# Designing a nanobody against a Toprim domain protein

The target is a Toprim domain-containing protein from Novosphingobium.

Target sequence: MGDPRGSVVQLGAPASDTMNLAEGFEDAESAIVLNNLSGCAAVCGVERYASIFIPDHVRRVVIYSQHGRAAADAIERGSENLTANGRALEIVSPPPRCDWNDALMAKLKARA

Starting nanobody, numbered sequentially along the chain: QVQLVESGGGLVQAGDSLRLSCAASGLTISKYVMGWFRQAPGREREFVASIYKNIIHTYGTDSVKGRFAISRDNAKNTMYLQMNSLKPEDTAVYYCAAKRYSNFDDDYDYWGQGTQVTVSS

Backbone model:
Amino acid sequence: MGDPRGSVVQLGAPASDTMNLAEGFEDAESAIVLNNLSGCAAVCGVERYASIFIPDHVRRVVIYSQHGRAAADAIERGSENLTANGRALEIVSPPPRCDWNDALMAKLKARA
Amino acid sequence: QVQLVESGGGLVQAGDSLRLSCAASGLTISKYVMGWFRQAPGREREFVASIYKNIIHTYGTDSVKGRFAISRDNAKNTMYLQMNSLKPEDTAVYYCAAKRYSNFDDDYDYWGQGTQVTVSS
Repeated sequence: MGDPRGSVVQLGAPASDTMNLAEGFEDAESAIVLNNLSGCAAVCGVERYASIFIPDHVRRVVIYSQHGRAAADAIERGSENLTANGRALEIVSPPPRCDWNDALMAKLKARA
Repeated sequence: QVQLVESGGGLVQAGDSLRLSCAASGLTISKYVMGWFRQAPGREREFVASIYKNIIHTYGTDSVKGRFAISRDNAKNTMYLQMNSLKPEDTAVYYCAAKRYSNFDDDYDYWGQGTQVTVSS
């Protein structure tokens, strides 16, 4: 088995008891900037919420999710894994009708 | 048959905290997506937060982030919205709502009558 199953790609520093997740690298970077996070991990495919490894010390999972049925359905399918051991799960969405990158670009333009 | 009843609204000053309750009958809140919405005069109703099992959903860039927290008590069949650091712009009628499926884009099926929150400066 050459590919690590359950692995995520961490951007920035992990929080101590919270695991911040996003679908892809761009989403994770935008979420970090917009929400002043220490870090966020990309799962590299929403289907992987069901199989990613979450360390035992993590008590809260926060997903910075895109809008849309595909993302919502994938989180629902993965929710048993994400909430295992009584973990709390929070889903944070960008404003309606935009993705995390749109929200970041809009914020940067408003400051310019 | 299904009834959602909000309570806990009122007139408060800016900076105050308030906890809203939504008592449900005719459905078991642990089996539903339960949500809070609000509507200020002349504005469209907006999503505040929802809870389904141990899953909380919010908007990350809205003006209530970090100030409001949704919770529930399954034994009392009641959902709550804790509102801290209230601002005059939080003035609105707050509604609780319920839907059976957790798809974030689906409409809510059941609605309460609403409770007025007024925040004076």

None of these binders has been made or tested, so all structures and binding effects are computed predictions.

## The CDR2 strand and its CDR3 neighbours

Round 1 combines p.Ile56Tyr, p.His57Leu and p.Asp106Trp, and predicted binding is greatly reduced. In the starting binder, Ile56 in CDR2 forms backbone hydrogen bonds with Leu89 and Ile91 of a target strand. Binder His57 rests against target Ile91 and Ser93 and hydrogen-bonds to the latter, while Asp106 in CDR3 forms a salt bridge with target Arg69. Leucine and tryptophan cannot reproduce those polar links, but the variant has no reliable placement, so the cause is uncertain.

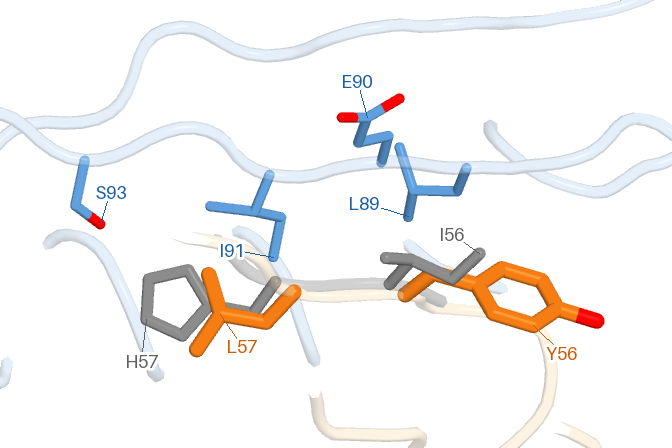
Edits p.Ile56Tyr and p.His57Leu by target Leu89, Glu90, Ile91 and Ser93, with old side chains gray, new ones orange and target residues blue. Dashes in these pictures mark polar contacts in a single prediction; the description keeps to bonds found in a majority of the models.

Round 2 makes p.His57Thr alone, which is predicted to impair binding. The complex again cannot be modelled with confidence. Threonine is polar, but may be too short to both cover target Ile91 and reach Ser93.

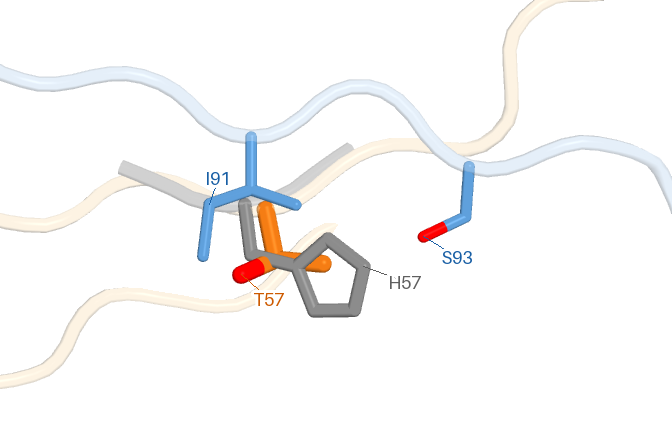
Edit p.His57Thr beside target Ile91 and Ser93.

With p.Asn54Ser, p.Ile56Lys and p.Tyr101Val in round 3, predicted binding is reduced. Originally, binder Asn54 pairs its backbone with target Leu89, and Tyr101 touches and hydrogen-bonds to Glu76 on a target helix. Valine has no hydroxyl for that bond, though without a trustworthy model no single edit can be blamed.

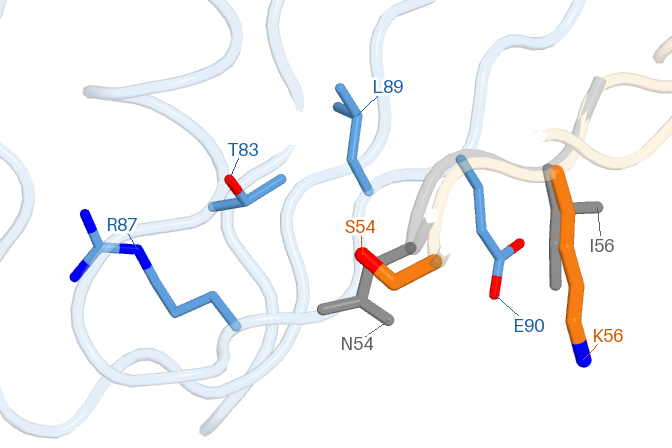
Edits p.Ile56Lys and p.Asn54Ser near target Thr83, Arg87, Leu89 and Glu90.

Round 4 brings p.Ile55Phe, p.Tyr59Asp and p.Ser102Ala, together predicted to impair binding severely. Binder Ile55 normally lies against target Leu89 and Ile91, Tyr59 against His67, Ser93 and Pro96, and Ser102 has no lasting contact. Crowding at 55 or a poorly accommodated charge at 59 might be responsible, but no dependable arrangement emerges.

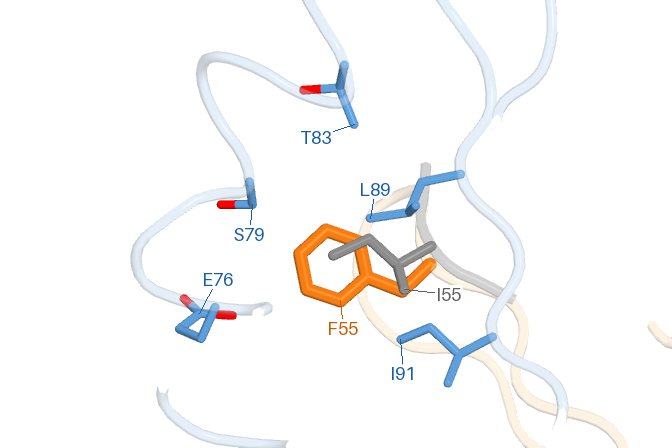
Edit p.Ile55Phe among target Glu76, Ser79, Thr83, Leu89 and Ile91.

In round 5, p.Asn54Ser, p.Tyr59Asp and p.Phe104Tyr leave predicted binding reduced. Binder Phe104 starts against target Ala72 and Ile91, a nonpolar patch that may not suit an added hydroxyl. The variant's position is uncertain, and the three effects cannot be separated.

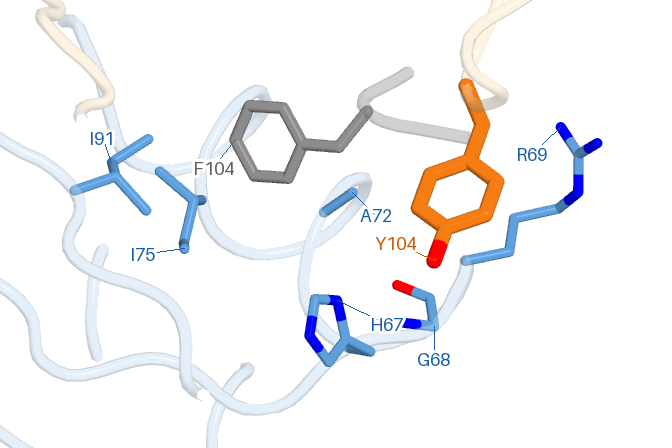
Edit p.Phe104Tyr, with the variant overlaid on the earlier design's pose, near target His67, Ala72, Ile75 and Ile91.

## Side chains along the strand

Round 6 tries p.Asn54Phe, and predicted binding is essentially unchanged. The backbone bond to target Leu89 gives way to glancing contact with Thr83 and Leu89, suggesting that this bond is dispensable. The starting nanobody remains the best design so far.

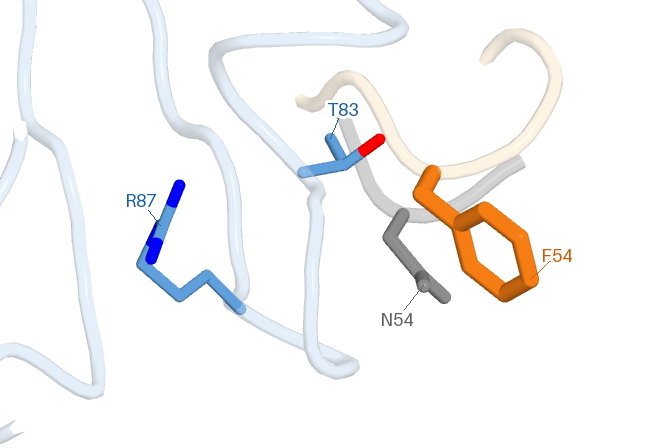
Edit p.Asn54Phe near target Thr83 and Arg87.

The edits of round 7, p.Ile55Tyr and p.Tyr101Leu, are predicted to impair binding. Binder Tyr55 still meets target Leu89 and Ile91, whereas Leu101 loses both the hydrogen bond and the packing with Glu76. That loss is a plausible cause, although the bulkier ring at 55 may contribute.

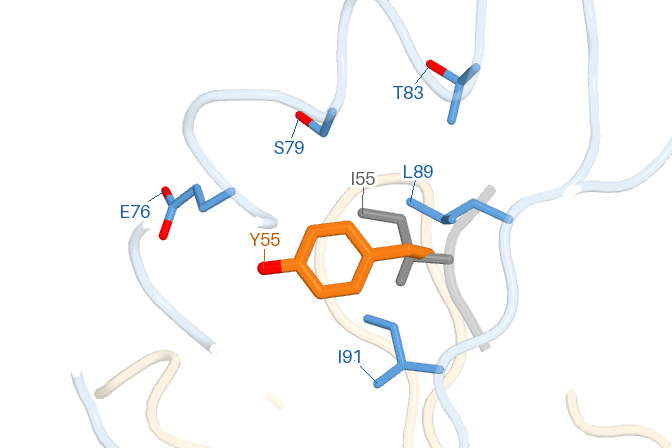
Edit p.Ile55Tyr among target Glu76, Ser79, Thr83, Leu89 and Ile91.

Predicted binding is about the same with p.Thr58Val in round 8, and the edit is not kept. Like threonine, valine pairs its backbone with target Ile91 and Ser93. It also touches Glu90 and Val92, to no evident benefit. Backbone pairing can survive a change of side chain because it uses main-chain atoms.

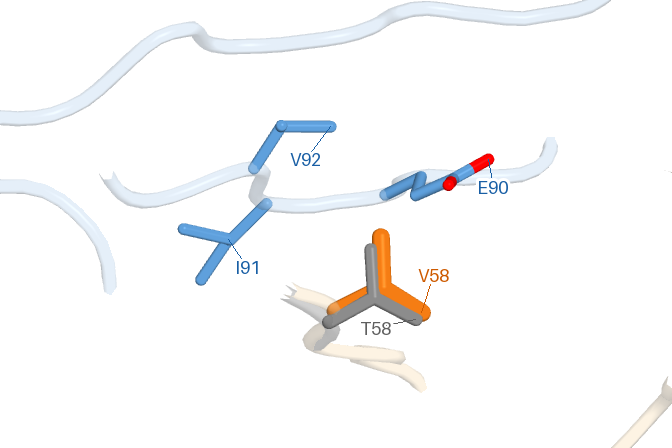
Edit p.Thr58Val beside target Glu90, Ile91 and Val92.

## CDR3 and the target helix

Round 9 pairs p.Ser102Lys with p.Phe104Val, leaving predicted binding effectively unchanged, and neither is retained. Binder Lys102, like serine, finds no stable partner, and Val104 gives up the contacts with target Ala72 and Ile91. The contacts do not explain why this costs so little.

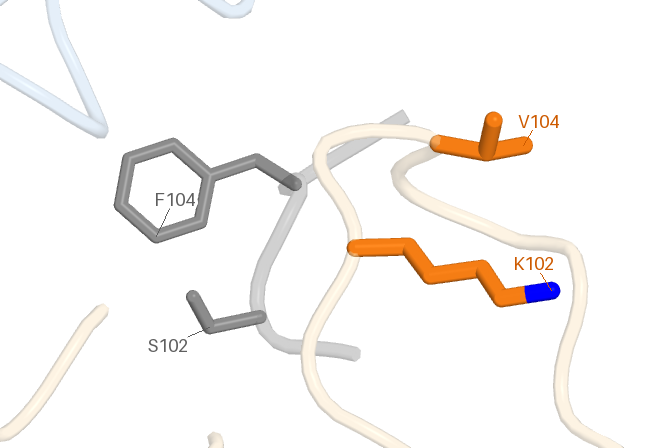
Edits p.Phe104Val and p.Ser102Lys, with the old binder overlaid on the new pose and no target residue near enough to draw.

Round 10 introduces p.Thr58Ser and p.Ser102Phe. Predicted binding is greatly improved, and this becomes the best design so far. Binder Ser58 preserves the backbone pairing, while Phe102 now lies against target Ala72, Glu76 and Ile91, bridging helix and strand. Elsewhere, binder Tyr52 gains a hydrogen bond to target Glu76, Thr61 meets Leu34 and Phe104 reaches His67, while Tyr101 stops packing against Glu76. Burial of nonpolar surface by the new ring is a likely explanation, but neither edit is tested alone.

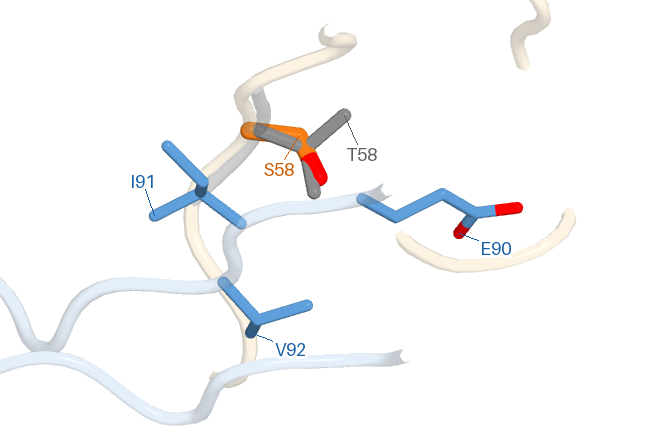
Edit p.Thr58Ser beside target Glu90, Ile91 and Val92.

In round 11, p.Phe104Ser is predicted to impair binding. The binder's ring had covered target His67, Ala71, Ala72 and Ile91, and serine only grazes His67, Gly68 and Ala72. Since valine was tolerated in round 9, either some nonpolar bulk suffices here or the ring matters more once Phe102 is present.

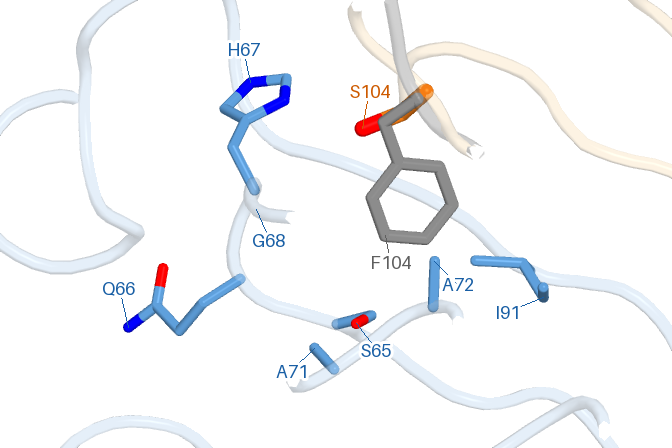
Edit p.Phe104Ser near target His67, Gly68, Ala71, Ala72 and Ile91.

## Binder position 57 and its surroundings

With p.His57Arg in round 12, predicted binding is improved, and the edit is carried forward. Arginine keeps the contact with target Ile91 and the hydrogen bond to Ser93, though it no longer packs against Ser93. No new partner accounts for the gain; perhaps the long, flexible side chain serves both roles with better geometry.

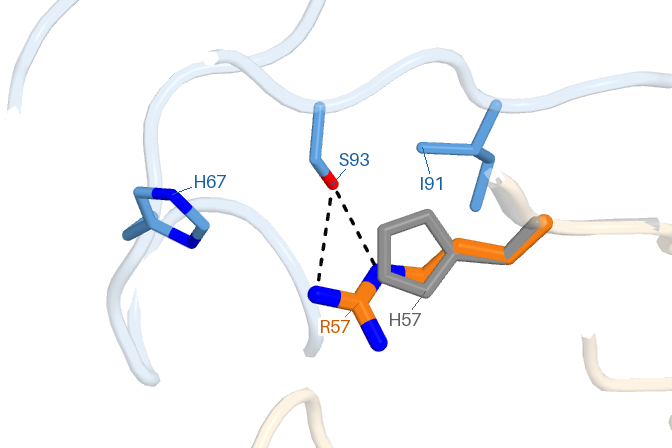
Edit p.His57Arg near target His67, Ile91 and Ser93.

Round 13 applies p.Tyr52Ala and p.Arg57Tyr, and predicted binding is sharply reduced. Binder Ala52 cannot hydrogen-bond to target Glu76, and Tyr57 touches Ile91 without bonding to Ser93. Binder Phe102 also loses Ala72, Glu76 and Ile91, although Phe104 picks up Arg69. The edits thus seem to disturb CDR3 as well as their own sites.

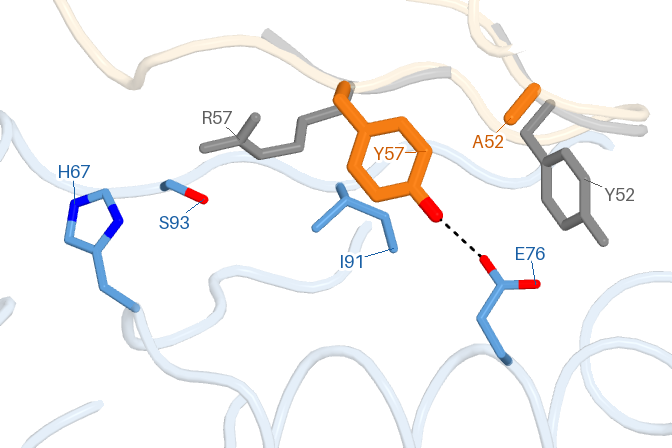
Edits p.Arg57Tyr and p.Tyr52Ala near target His67, Glu76, Ile91 and Ser93.

Together, p.Arg57Asn and the reversion p.Ser58Thr in round 14 are predicted to impair binding. Binder Asn57 keeps both of arginine's interactions and adds a hydrogen bond to the backbone of target Ile91. Binder Thr58 stays paired, and Phe102 gains target Ile75. These contacts do not explain the decline, and either edit could cause it.

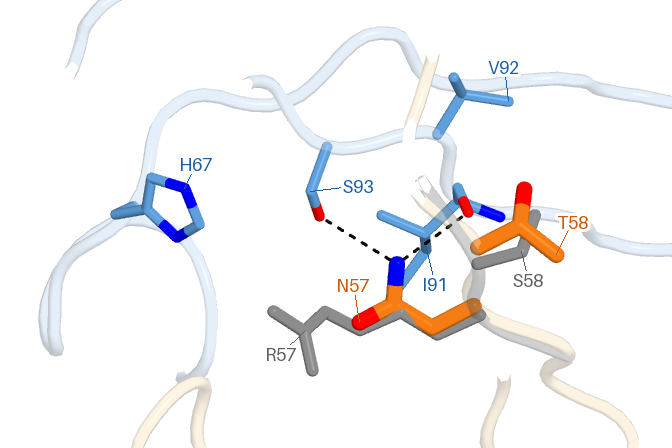
Edits p.Arg57Asn and p.Ser58Thr by target His67, Ile91, Val92 and Ser93.

## The strand's flanks, the framework and CDR3

Round 15 combines p.Asn54Gly, p.Tyr59Ser and p.Tyr101Arg. Predicted binding is improved, giving a new best design so far. Binder Asn54 by now only skims target Thr83 and Leu89, and glycine skims Leu89. Binder Tyr59 had rested on target Ser93, Pro94 and Pro96, whereas serine just brushes Val92 and Ser93. Neither tyrosine nor arginine at 101 holds a contact.

The gains lie in the binder's framework: Glu44 forms a salt bridge with target Arg97, Thr61 meets Pro95, and Lys65 hydrogen-bonds to the Leu34 backbone. Meanwhile binder Phe102 leaves target Ile91. Smaller side chains may let the framework settle closer, but no edit can be credited individually.

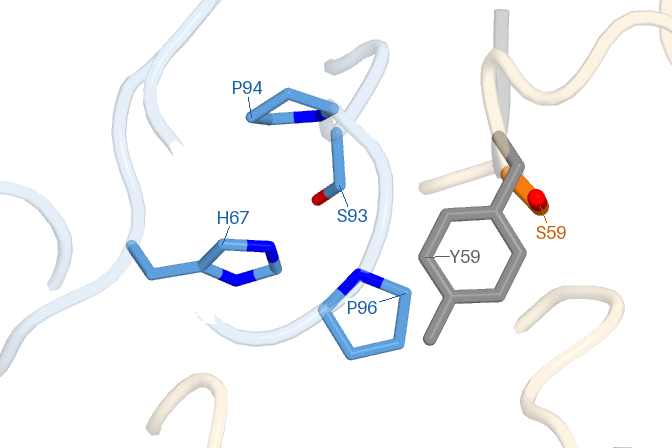
Edit p.Tyr59Ser near target His67, Ser93, Pro94 and Pro96.

In round 16, p.Ile56His, p.Arg57Val and p.Phe102Ile are predicted to impair binding heavily. Valine cannot supply arginine's hydrogen bond to target Ser93, and isoleucine lacks the flat ring that covered Ala72 and Glu76. With no credible model of the complex, these remain possibilities, as does disturbed strand pairing at binder position 56.

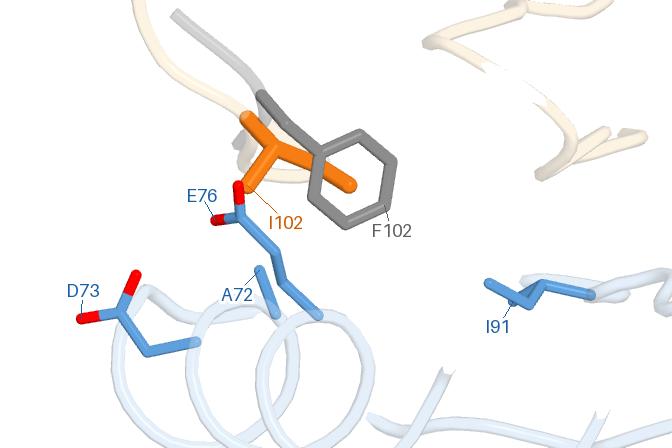
Edit p.Phe102Ile near target Ala72, Asp73, Glu76 and Ile91.

## The whole interface

The best design overall comes from round 15 and carries p.Asn54Gly, p.His57Arg, p.Thr58Ser, p.Tyr59Ser, p.Tyr101Arg and p.Ser102Phe. Its predicted binding is greatly improved over the start, and its interface is modelled with confidence.

Final sequence: QVQLVESGGGLVQAGDSLRLSCAASGLTISKYVMGWFRQAPGREREFVASIYKGIIRSSGTDSVKGRFAISRDNAKNTMYLQMNSLKPEDTAVYYCAAKRRFNFDDDYDYWGQGTQVTVSS

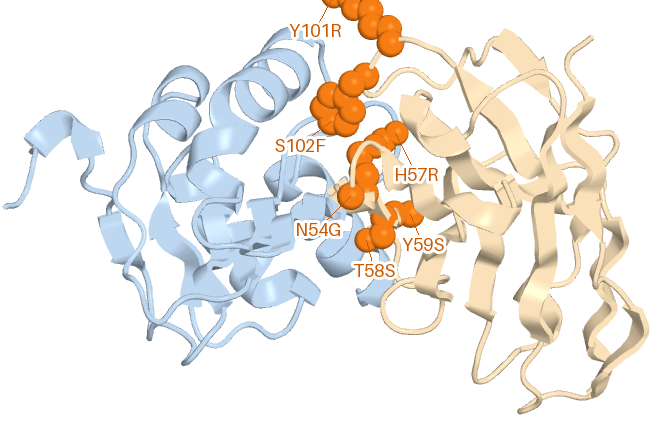
The final complex, with the target pale blue, the binder pale orange and side chains that differ from the start as orange spheres.

The predictions favor a binder that pairs with the target's Leu89 to Ser93 strand through the backbones of Ile56, Ser58 and Gly60. Alongside, nonpolar Ile55 covers target Leu89 and Ile91, and position 57 does best as arginine, touching Ile91 while hydrogen-bonding to Ser93. In CDR3 they favor two phenylalanines, 102 against target Ala72 and Glu76, and 104 against Ser65, His67, Ala71, Ala72 and Ile91. Framework charges complete the interface, with binder Glu44 facing target Arg97 and Asp62 facing Lys107. Small residues suit 54 and 59, at least together with Arg101.

The predictions argue against threonine at 57 and serine at 104. More tentatively, since these appear only in combinations, they disfavor nonpolar residues at 57, aromatic rings at 55, aspartate at 59, and replacing Tyr52, Ile56 or Phe102.